The binder covered a helical surface of a RepB family plasmid replication initiator protein, where lysines and arginines lay beside a small patch of leucine and alanine. All structures and outcomes here were computed rather than measured, and real binding may differ.

Target: MKASTIHELKAELEHFSQPDLMALCLRMARFKKENKELLTYLIFMGHDEQAFVESIKAEMDAQFIEIPTDHNLYFVKKSVRKILRITNKFIRYSGDRTTAVTLLLYFCSKLKESGIRMEESAALTNLYALQQSKIEKMLPLLHEDLQYDFRKEMDRLGS

Starting minibinder, 65 residues: MFSDLSLEQLEIFDLIMDYVYKIVSKAETPEEYLAARAEVIEIIRERHPEIYDVFKEIFDLLYPQ

Co-folded model of the target and the binder:
Amino acid sequence: MKASTIHELKAELEHFSQPDLMALCLRMARFKKENKELLTYLIFMGHDEQAFVESIKAEMDAQFIEIPTDHNLYFVKKSVRKILRITNKFIRYSGDRTTAVTLLLYFCSKLKESGIRMEESAALTNLYALQQSKIEKMLPLLHEDLQYDFRKEMDRLGS
Amino acid sequence: MFSDLSLEQLEIFDLIMDYVYKIVSKAETPEEYLAARAEVIEIIRERHPEIYDVFKEIFDLLYPQ
Repeated sequence: MKASTIHELKAELEHFSQPDLMALCLRMARFKKENKELLTYLIFMGHDEQAFVESIKAEMDAQFIEIPTDHNLYFVKKSVRKILRITNKFIRYSGDRTTAVTLLLYFCSKLKESGIRMEESAALTNLYALQQSKIEKMLPLLHEDLQYDFRKEMDRLGS
Repeated sequence: MFSDLSLEQLEIFDLIMDYVYKIVSKAETPEEYLAARAEVIEIIRERHPEIYDVFKEIFDLLYPQ
């Protein structure tokens, strides 16, 4: 069976009753974990993007505090990668480019302020460079009034 | 290195590195590690040839033989 286009699905869904639409949404949520997480975002967080962003920043704060700077580099790298993976997951659920730039800049800022000696690790240096490159590619896609402020923040973090 | 990649390619790269981490970190023996390395290399070469050179350079630094 081939997947229908979004346009075809919309045309059919417009005929569904509210209880039938609810059953469809719940069936999709039960089908795989990512669907349930996305639906959770859309229902509880998507109406207030700023509150969502602030909650993710608070989670990052908590996770970075728990990285002991006196531990060996192996555990530090593992913890940092986990924080980024979780952050990228929430960015994907949001789909908002301003949210993505905001959270990746915050991540880079926290990593740079953490006392972790990134320059001693190829893994962390490349991870940081990758996020900077993603942000640079996203900036032109944002509303013009946001680009200037984000570019200033990028410059502050540069080098 | 990253400057030559498009935003779409960079997003794919991020997903690839997460996938690679999950696969390689499950290896419990040197034999499993080498097999996981080889498998990942072949999958990325086949499925994402446009970013393979950048991937391979970074992958070899992170998961040395």

The binder met this surface with its N-terminal loop and helices 1 and 3. Each round edited the best design so far, called the reference, which was initially the starting sequence.

Round 1 tried L7M/F13G/L61A/L62A. In helix 1, L7 had touched target K137 and M138, and F13 target L130; in helix 3, L61 and L62 had met target A122 and A123. Computationally, the variant bound comparably to the reference and was not kept. M7 lay against target K134 and M138, while G13 and A61 made little contact. Binder M17 picked up target N126 and L130, perhaps compensating for the missing ring.

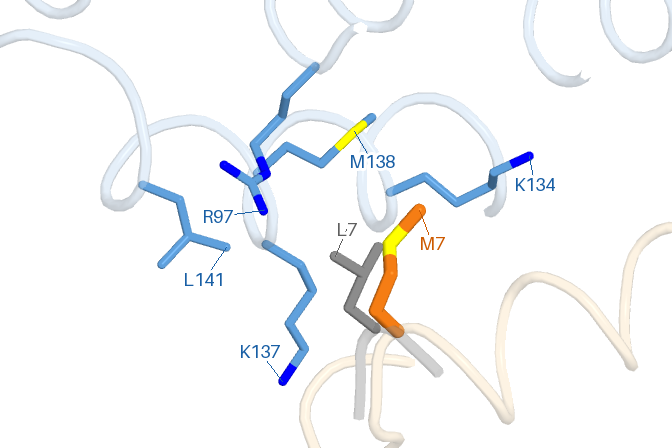
L7M near target K134, K137 and M138, with the old side chain gray, the new one orange and target residues blue. Throughout, dashed lines are the polar contacts of just the one model drawn; the discussion ignores those that don't recur across predictions.

Round 2 made D14F in helix 1, replacing an aspartate that hydrogen-bonded to target N88 and formed a salt bridge with target K134. Binding was predicted to be far looser than for the reference. No reliable pose emerged, but a bulky nonpolar ring probably fitted poorly between these polar partners.

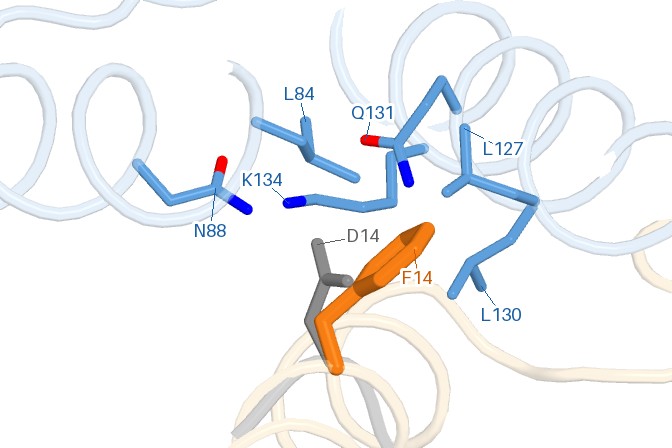
D14F laid onto the earlier pose, among target N88, L130, Q131 and K134.

Round 3 combined L7V/E11H/D18E/L62Y. L7 had rested on target K137 and M138, and L62 on target A123, while E11 and D18 in helix 1 had paired with target R97 and R85. The modelled complex was much looser than with the reference. The binder could not be placed with confidence, so disturbed salt bridges were only one possible cause.

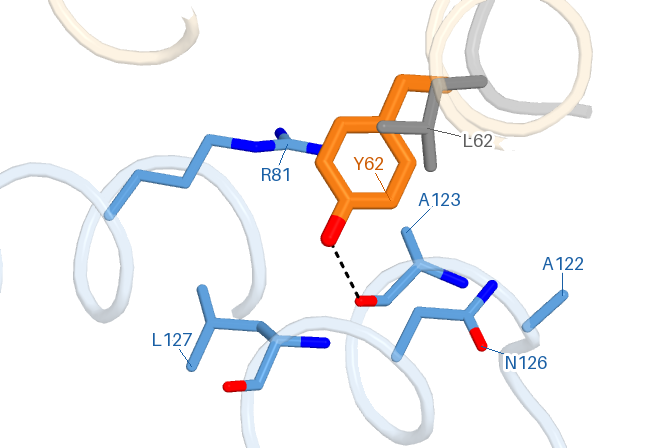
L62Y with target R81, A123, N126 and L127.

Round 4 tested F13Y, adding a hydroxyl to the ring that lay on target L130. In the calculation, this binder bound about as well as the reference, which stayed in place. Y13 kept the same contact, although binder E11 lost its bridge to target R97. The leucine apparently accepted either ring.

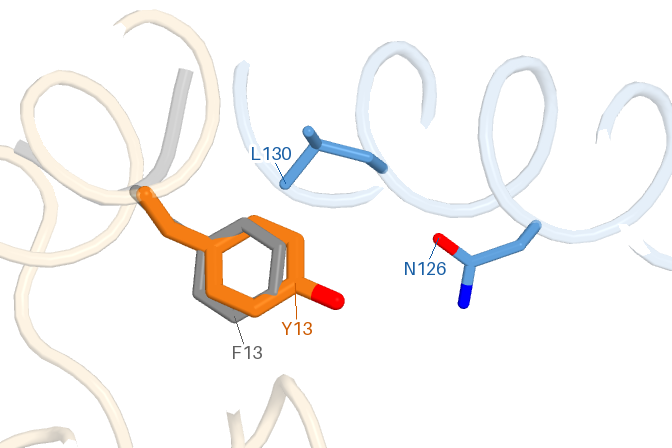
F13Y beside target N126 and L130.

Round 5 introduced L5F/M17L/D18S/Y21Q. The backbone of loop residue L5 had hydrogen-bonded to target K137. In helix 1, M17 had grazed target R81, Y21 had leaned on it, and D18 had paired with target R85. The prediction was a looser binder than the reference. F5 kept the backbone bond, L17 brushed target L130, and S18 and Q21 still touched their arginines. The bridges to target R85 and R97 disappeared, a plausible cost on so basic a surface, though no edit was isolated.

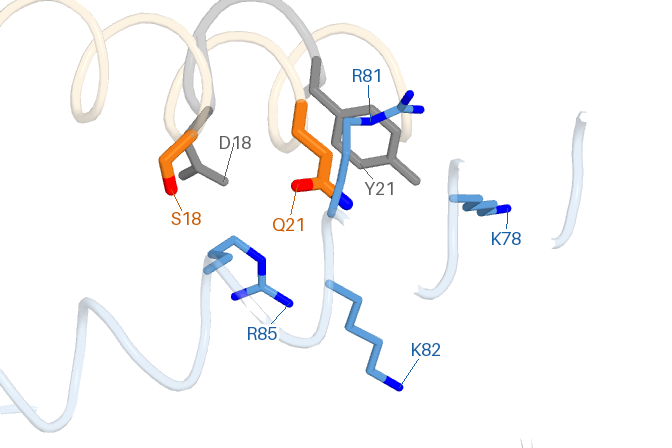
Y21Q and D18S with target K78, R81, K82 and R85.

Round 6 applied F2D/L5D/L10Q/Y21E. In the loop, F2 had covered target A129 and L130, and L5 had bonded to target K137. In helix 1, L10 had sat among target L130, S133, K134 and K137, and Y21 against target R81. The complex was expected to be far looser than with the reference, and its geometry was uncertain. Swapping this much hydrophobic surface for polar groups may have removed packing that added negative charge could not replace.

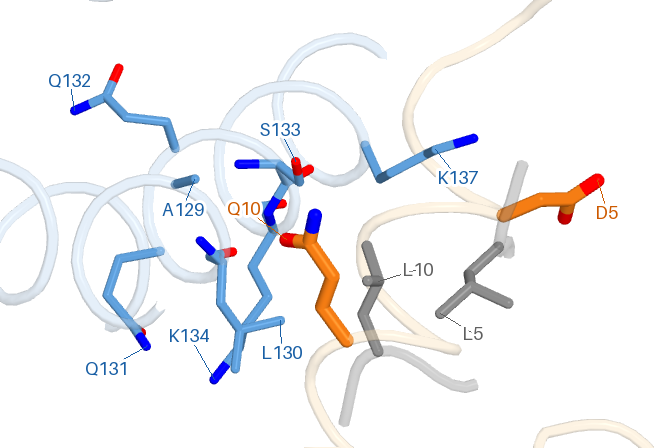
L10Q and L5D laid onto the earlier pose, near target L130, S133, K134 and K137.

Round 7 made L62F, enlarging the residue that touched target A123. Computed binding was comparable to the reference, and the edit was dropped. F62 reached target R81 and L127 as well, but binder L10 left target L130, so gains and losses may have cancelled.

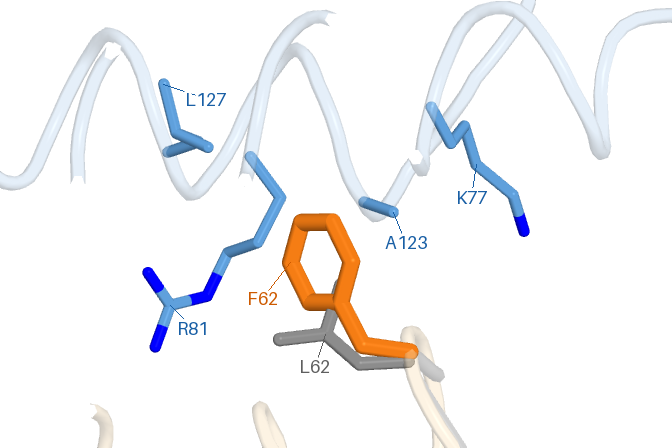
L62F with target R81, A123 and L127, the old binder laid onto the new pose.

Round 8 tried F2L/L7V/L15I/K22R. F2 had contacted target A129 and L130; along helix 1, L7 had met target K137 and M138, L15 had met target R92, and K22 had skimmed target R85. The binder was predicted to hold more loosely than the reference. The pose shifted, putting L2 on target L130, S133 and K134 and V7 on target L141, while I15 scarcely reached target R92. Binder R22 sat near the like-charged target R85. Repulsion there and reduced packing by binder L10 could both have contributed.

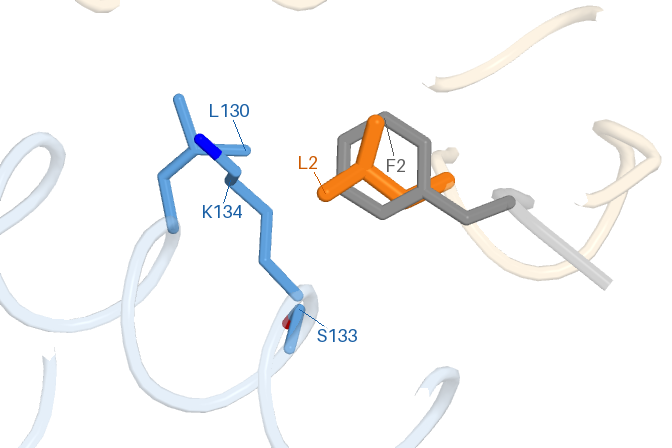
F2L with target L130, S133 and K134, the old binder laid onto the new pose.

Round 9 tested S3F, at a loop position whose backbone hydrogen-bonded to target K137. The modelled complex was about as tight as with the reference, so serine stayed. F3 made the same bond, suggesting that this main-chain contact depended little on the side chain.

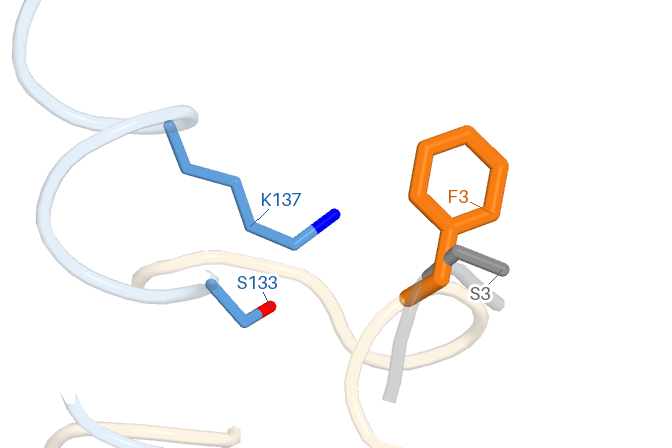
S3F beside target S133 and K137.

Round 10 made I58F in helix 3, where isoleucine had rested against target N126. Computationally, this binder bound more favorably than the reference and replaced it. F58 touched both N126 and L127 of the target, and binder Y21 gained a hydrogen bond to target R85. The ring's longer reach probably helped, even though binder L10 and L62 lost target L130 and A123, respectively.

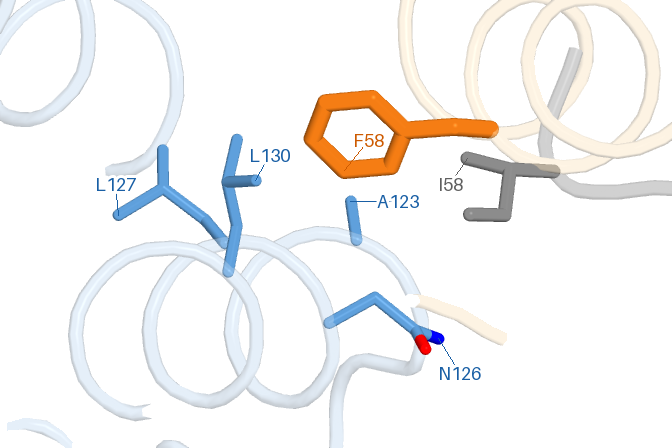
I58F among target A123, N126, L127 and L130.

Round 11 added L62D to the I58F design, in which L62 lay against target R81. Predicted binding was looser than for the reference. D62 touched target A123 without forming a salt bridge, and binder Y21 lost its hydrogen bond to target R85. In this setting, the carboxylate may have lacked a polar partner to repay the cost of shedding water.

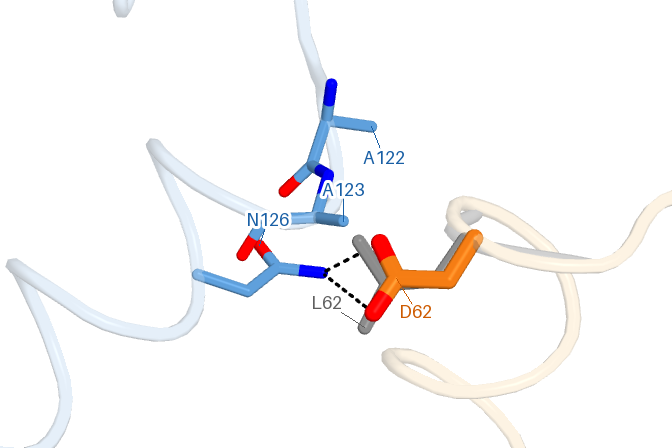
L62D with target A122, A123 and N126, the old binder laid onto the new pose.

Round 12 tried D14Q, neutralizing the residue that was salt-bridged to target K134. The complex was expected to be about as tight as with the reference, and the edit was not retained. Q14 lay against target N88, while binder D18 gained a bridge to target R92. A polar side chain therefore seemed sufficient here, perhaps helped by that new pairing.

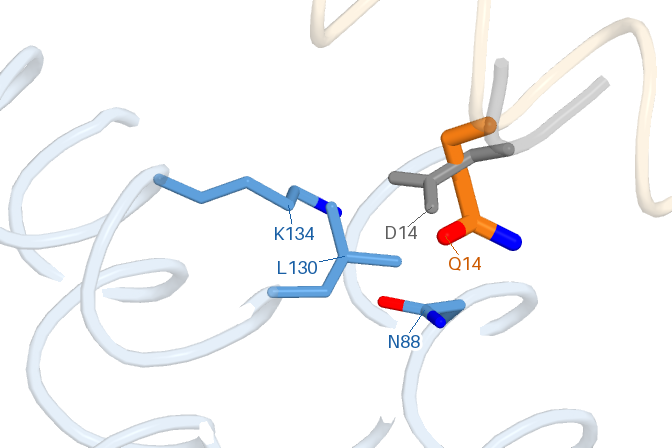
D14Q with target N88, L130 and K134.

Round 13 made M17S, shortening a helix 1 residue that had no stable contact with the target. In the calculation, the variant bound far less favorably than the reference. S17 made no lasting contact either, and binder Y21 lost its hydrogen bond to target R85. The contacts did not explain so large a drop.

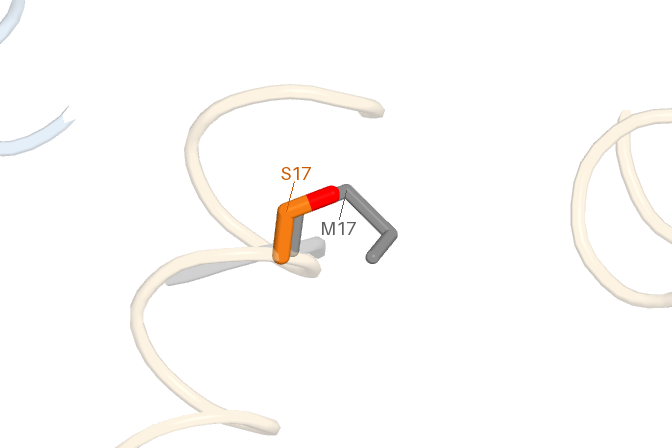
M17S, with no target residue close enough to be drawn.

Round 14 combined M17S/E57K/F58V/L62D. Neither M17 nor helix 3 residue E57 had steadily touched the target; F58 had covered target N126 and L127, and L62 target R81. This binder was predicted to be far tighter and became the reference, with all four edits carried forward. S17 grazed target R81 and L130, K57 stayed out of contact, and V58 rested on target N126. D62 touched target A123 and now hydrogen-bonded to target N126. Binder L10 also regained target L130, and binder D14 its bond to target N88.

M17S and L62D had each weakened predicted binding alone, so their effects apparently depended on context. The smaller valine may have let D62 reach its partner and helix 1 settle, but neither F58V nor E57K was tested separately, and the credit belonged to the set.

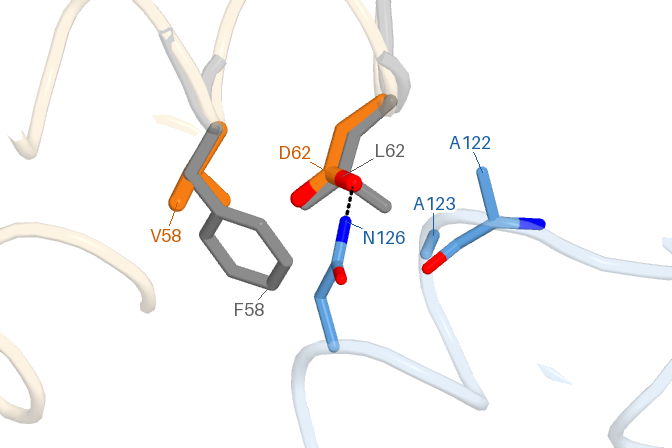
L62D and F58V with target A122, A123 and N126, the old binder laid onto the new pose.

Round 15 introduced M1S/F2Y/Y21K/L61M. M1 had brushed target N126, and L61 target A122 and N126. F2 had covered target A129, L130 and S133, and Y21 target K78 and R81. The modelled complex was much looser than with the reference. S1 had no steady partner, Y2 kept its packing and bonded to the backbone of target N126, and M61 met target A122. K21 put a positive charge beside target R81, a plausible cause that was not isolated.

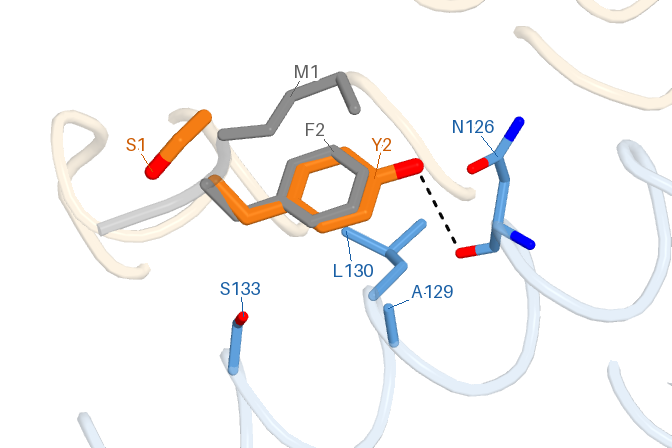
F2Y and M1S with target N126, A129, L130 and S133.

Round 16 tested F2M, exchanging the ring on target A129, L130 and S133 for a flexible chain. Computed binding was far less favorable than for the reference. M2 lay on target N126 instead, the pose moved, and binder S3 and L10 both lost target K137. The ring had probably anchored the loop and positioned its neighbors.

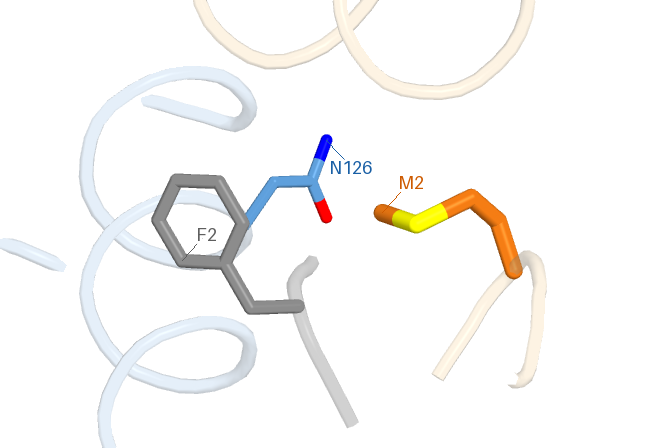
F2M beside target N126, the old binder laid onto the new pose.

Round 17 made S17D, where serine had lightly touched target R81 and L130. The prediction was a far looser binder than the reference. D17 formed a salt bridge with target R81, but the pose shifted: binder F2 and L10 lost their packing against target S133, and binder D14 left target L130. The new ion pair may have come at the expense of the wider fit.

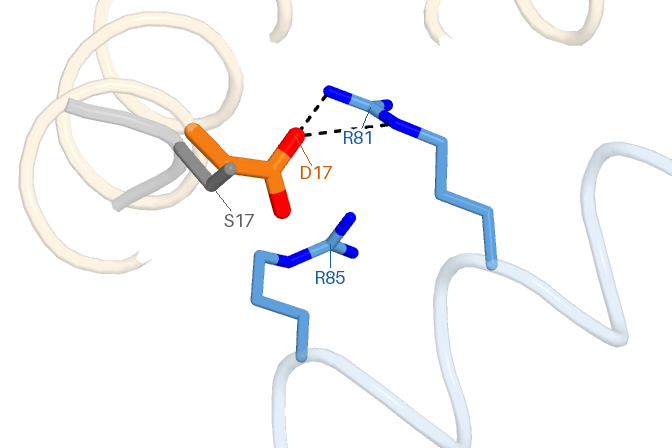
S17D with target R81 and R85, the old binder laid onto the new pose.

Round 18 applied L5E/D14E/Y21K/S25H. The L5 backbone had bonded to target K137, and D14 had engaged target N88, L130, Q131 and K134. Farther along helix 1, Y21 had lain on target K78 and R81, and S25 had just reached target Y74. The complex was expected to be much looser than with the reference. With no dependable pose, the cause stayed open, although the longer E14 might have overshot its partners and K21 again faced a basic region.

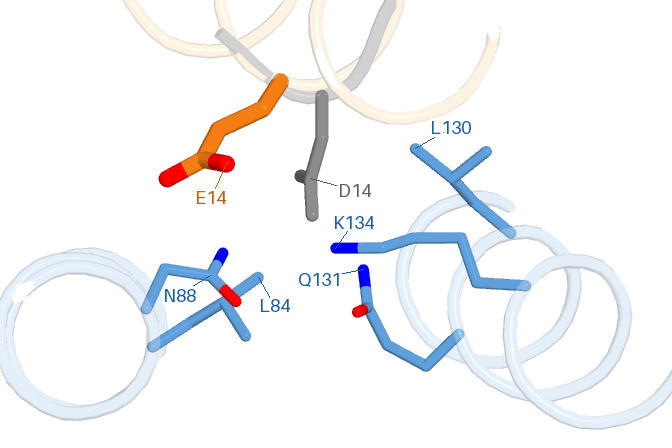
D14E laid onto the earlier pose, among target N88, L130, Q131 and K134.

The best design overall came from round 14. It differed from the start by M17S/E57K/I58V/L62D and was predicted to bind far more tightly.

Final design: MFSDLSLEQLEIFDLISDYVYKIVSKAETPEEYLAARAEVIEIIRERHPEIYDVFKKVFDLDYPQ

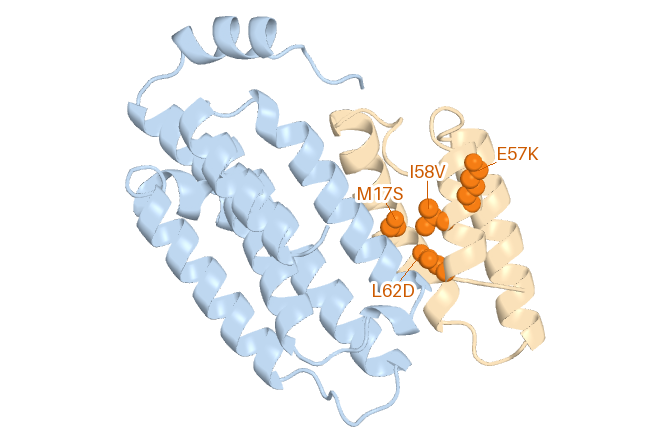
The whole final complex, with the target pale blue, the binder pale orange and side chains that differ from the start as orange spheres.

The predictions favored a binder with hydrophobic packing on the target helix running from A129 to M138, supplied by an aromatic ring at binder position 2 and by L7, L10 and F13. Position 13 also accepted tyrosine, and binder positions 3 and 5 held target K137 through their backbones. Position 14 called for a polar side chain, aspartate or glutamine, near target N88 and K134. Against target K78, R81 and R85, the favored designs kept the acidic D18 and aromatic Y21. In helix 3, V58 and D62 suited target A123 and N126 when accompanied by binder S17 and K57.

The predictions disfavored phenylalanine at binder position 14, methionine at 2 and aspartate at 17, along with combinations that put lysine at 21 or made positions 2 and 10 polar. They also argued against taking M17S or L62D singly, or accepting an extra salt bridge that displaced the surrounding packing.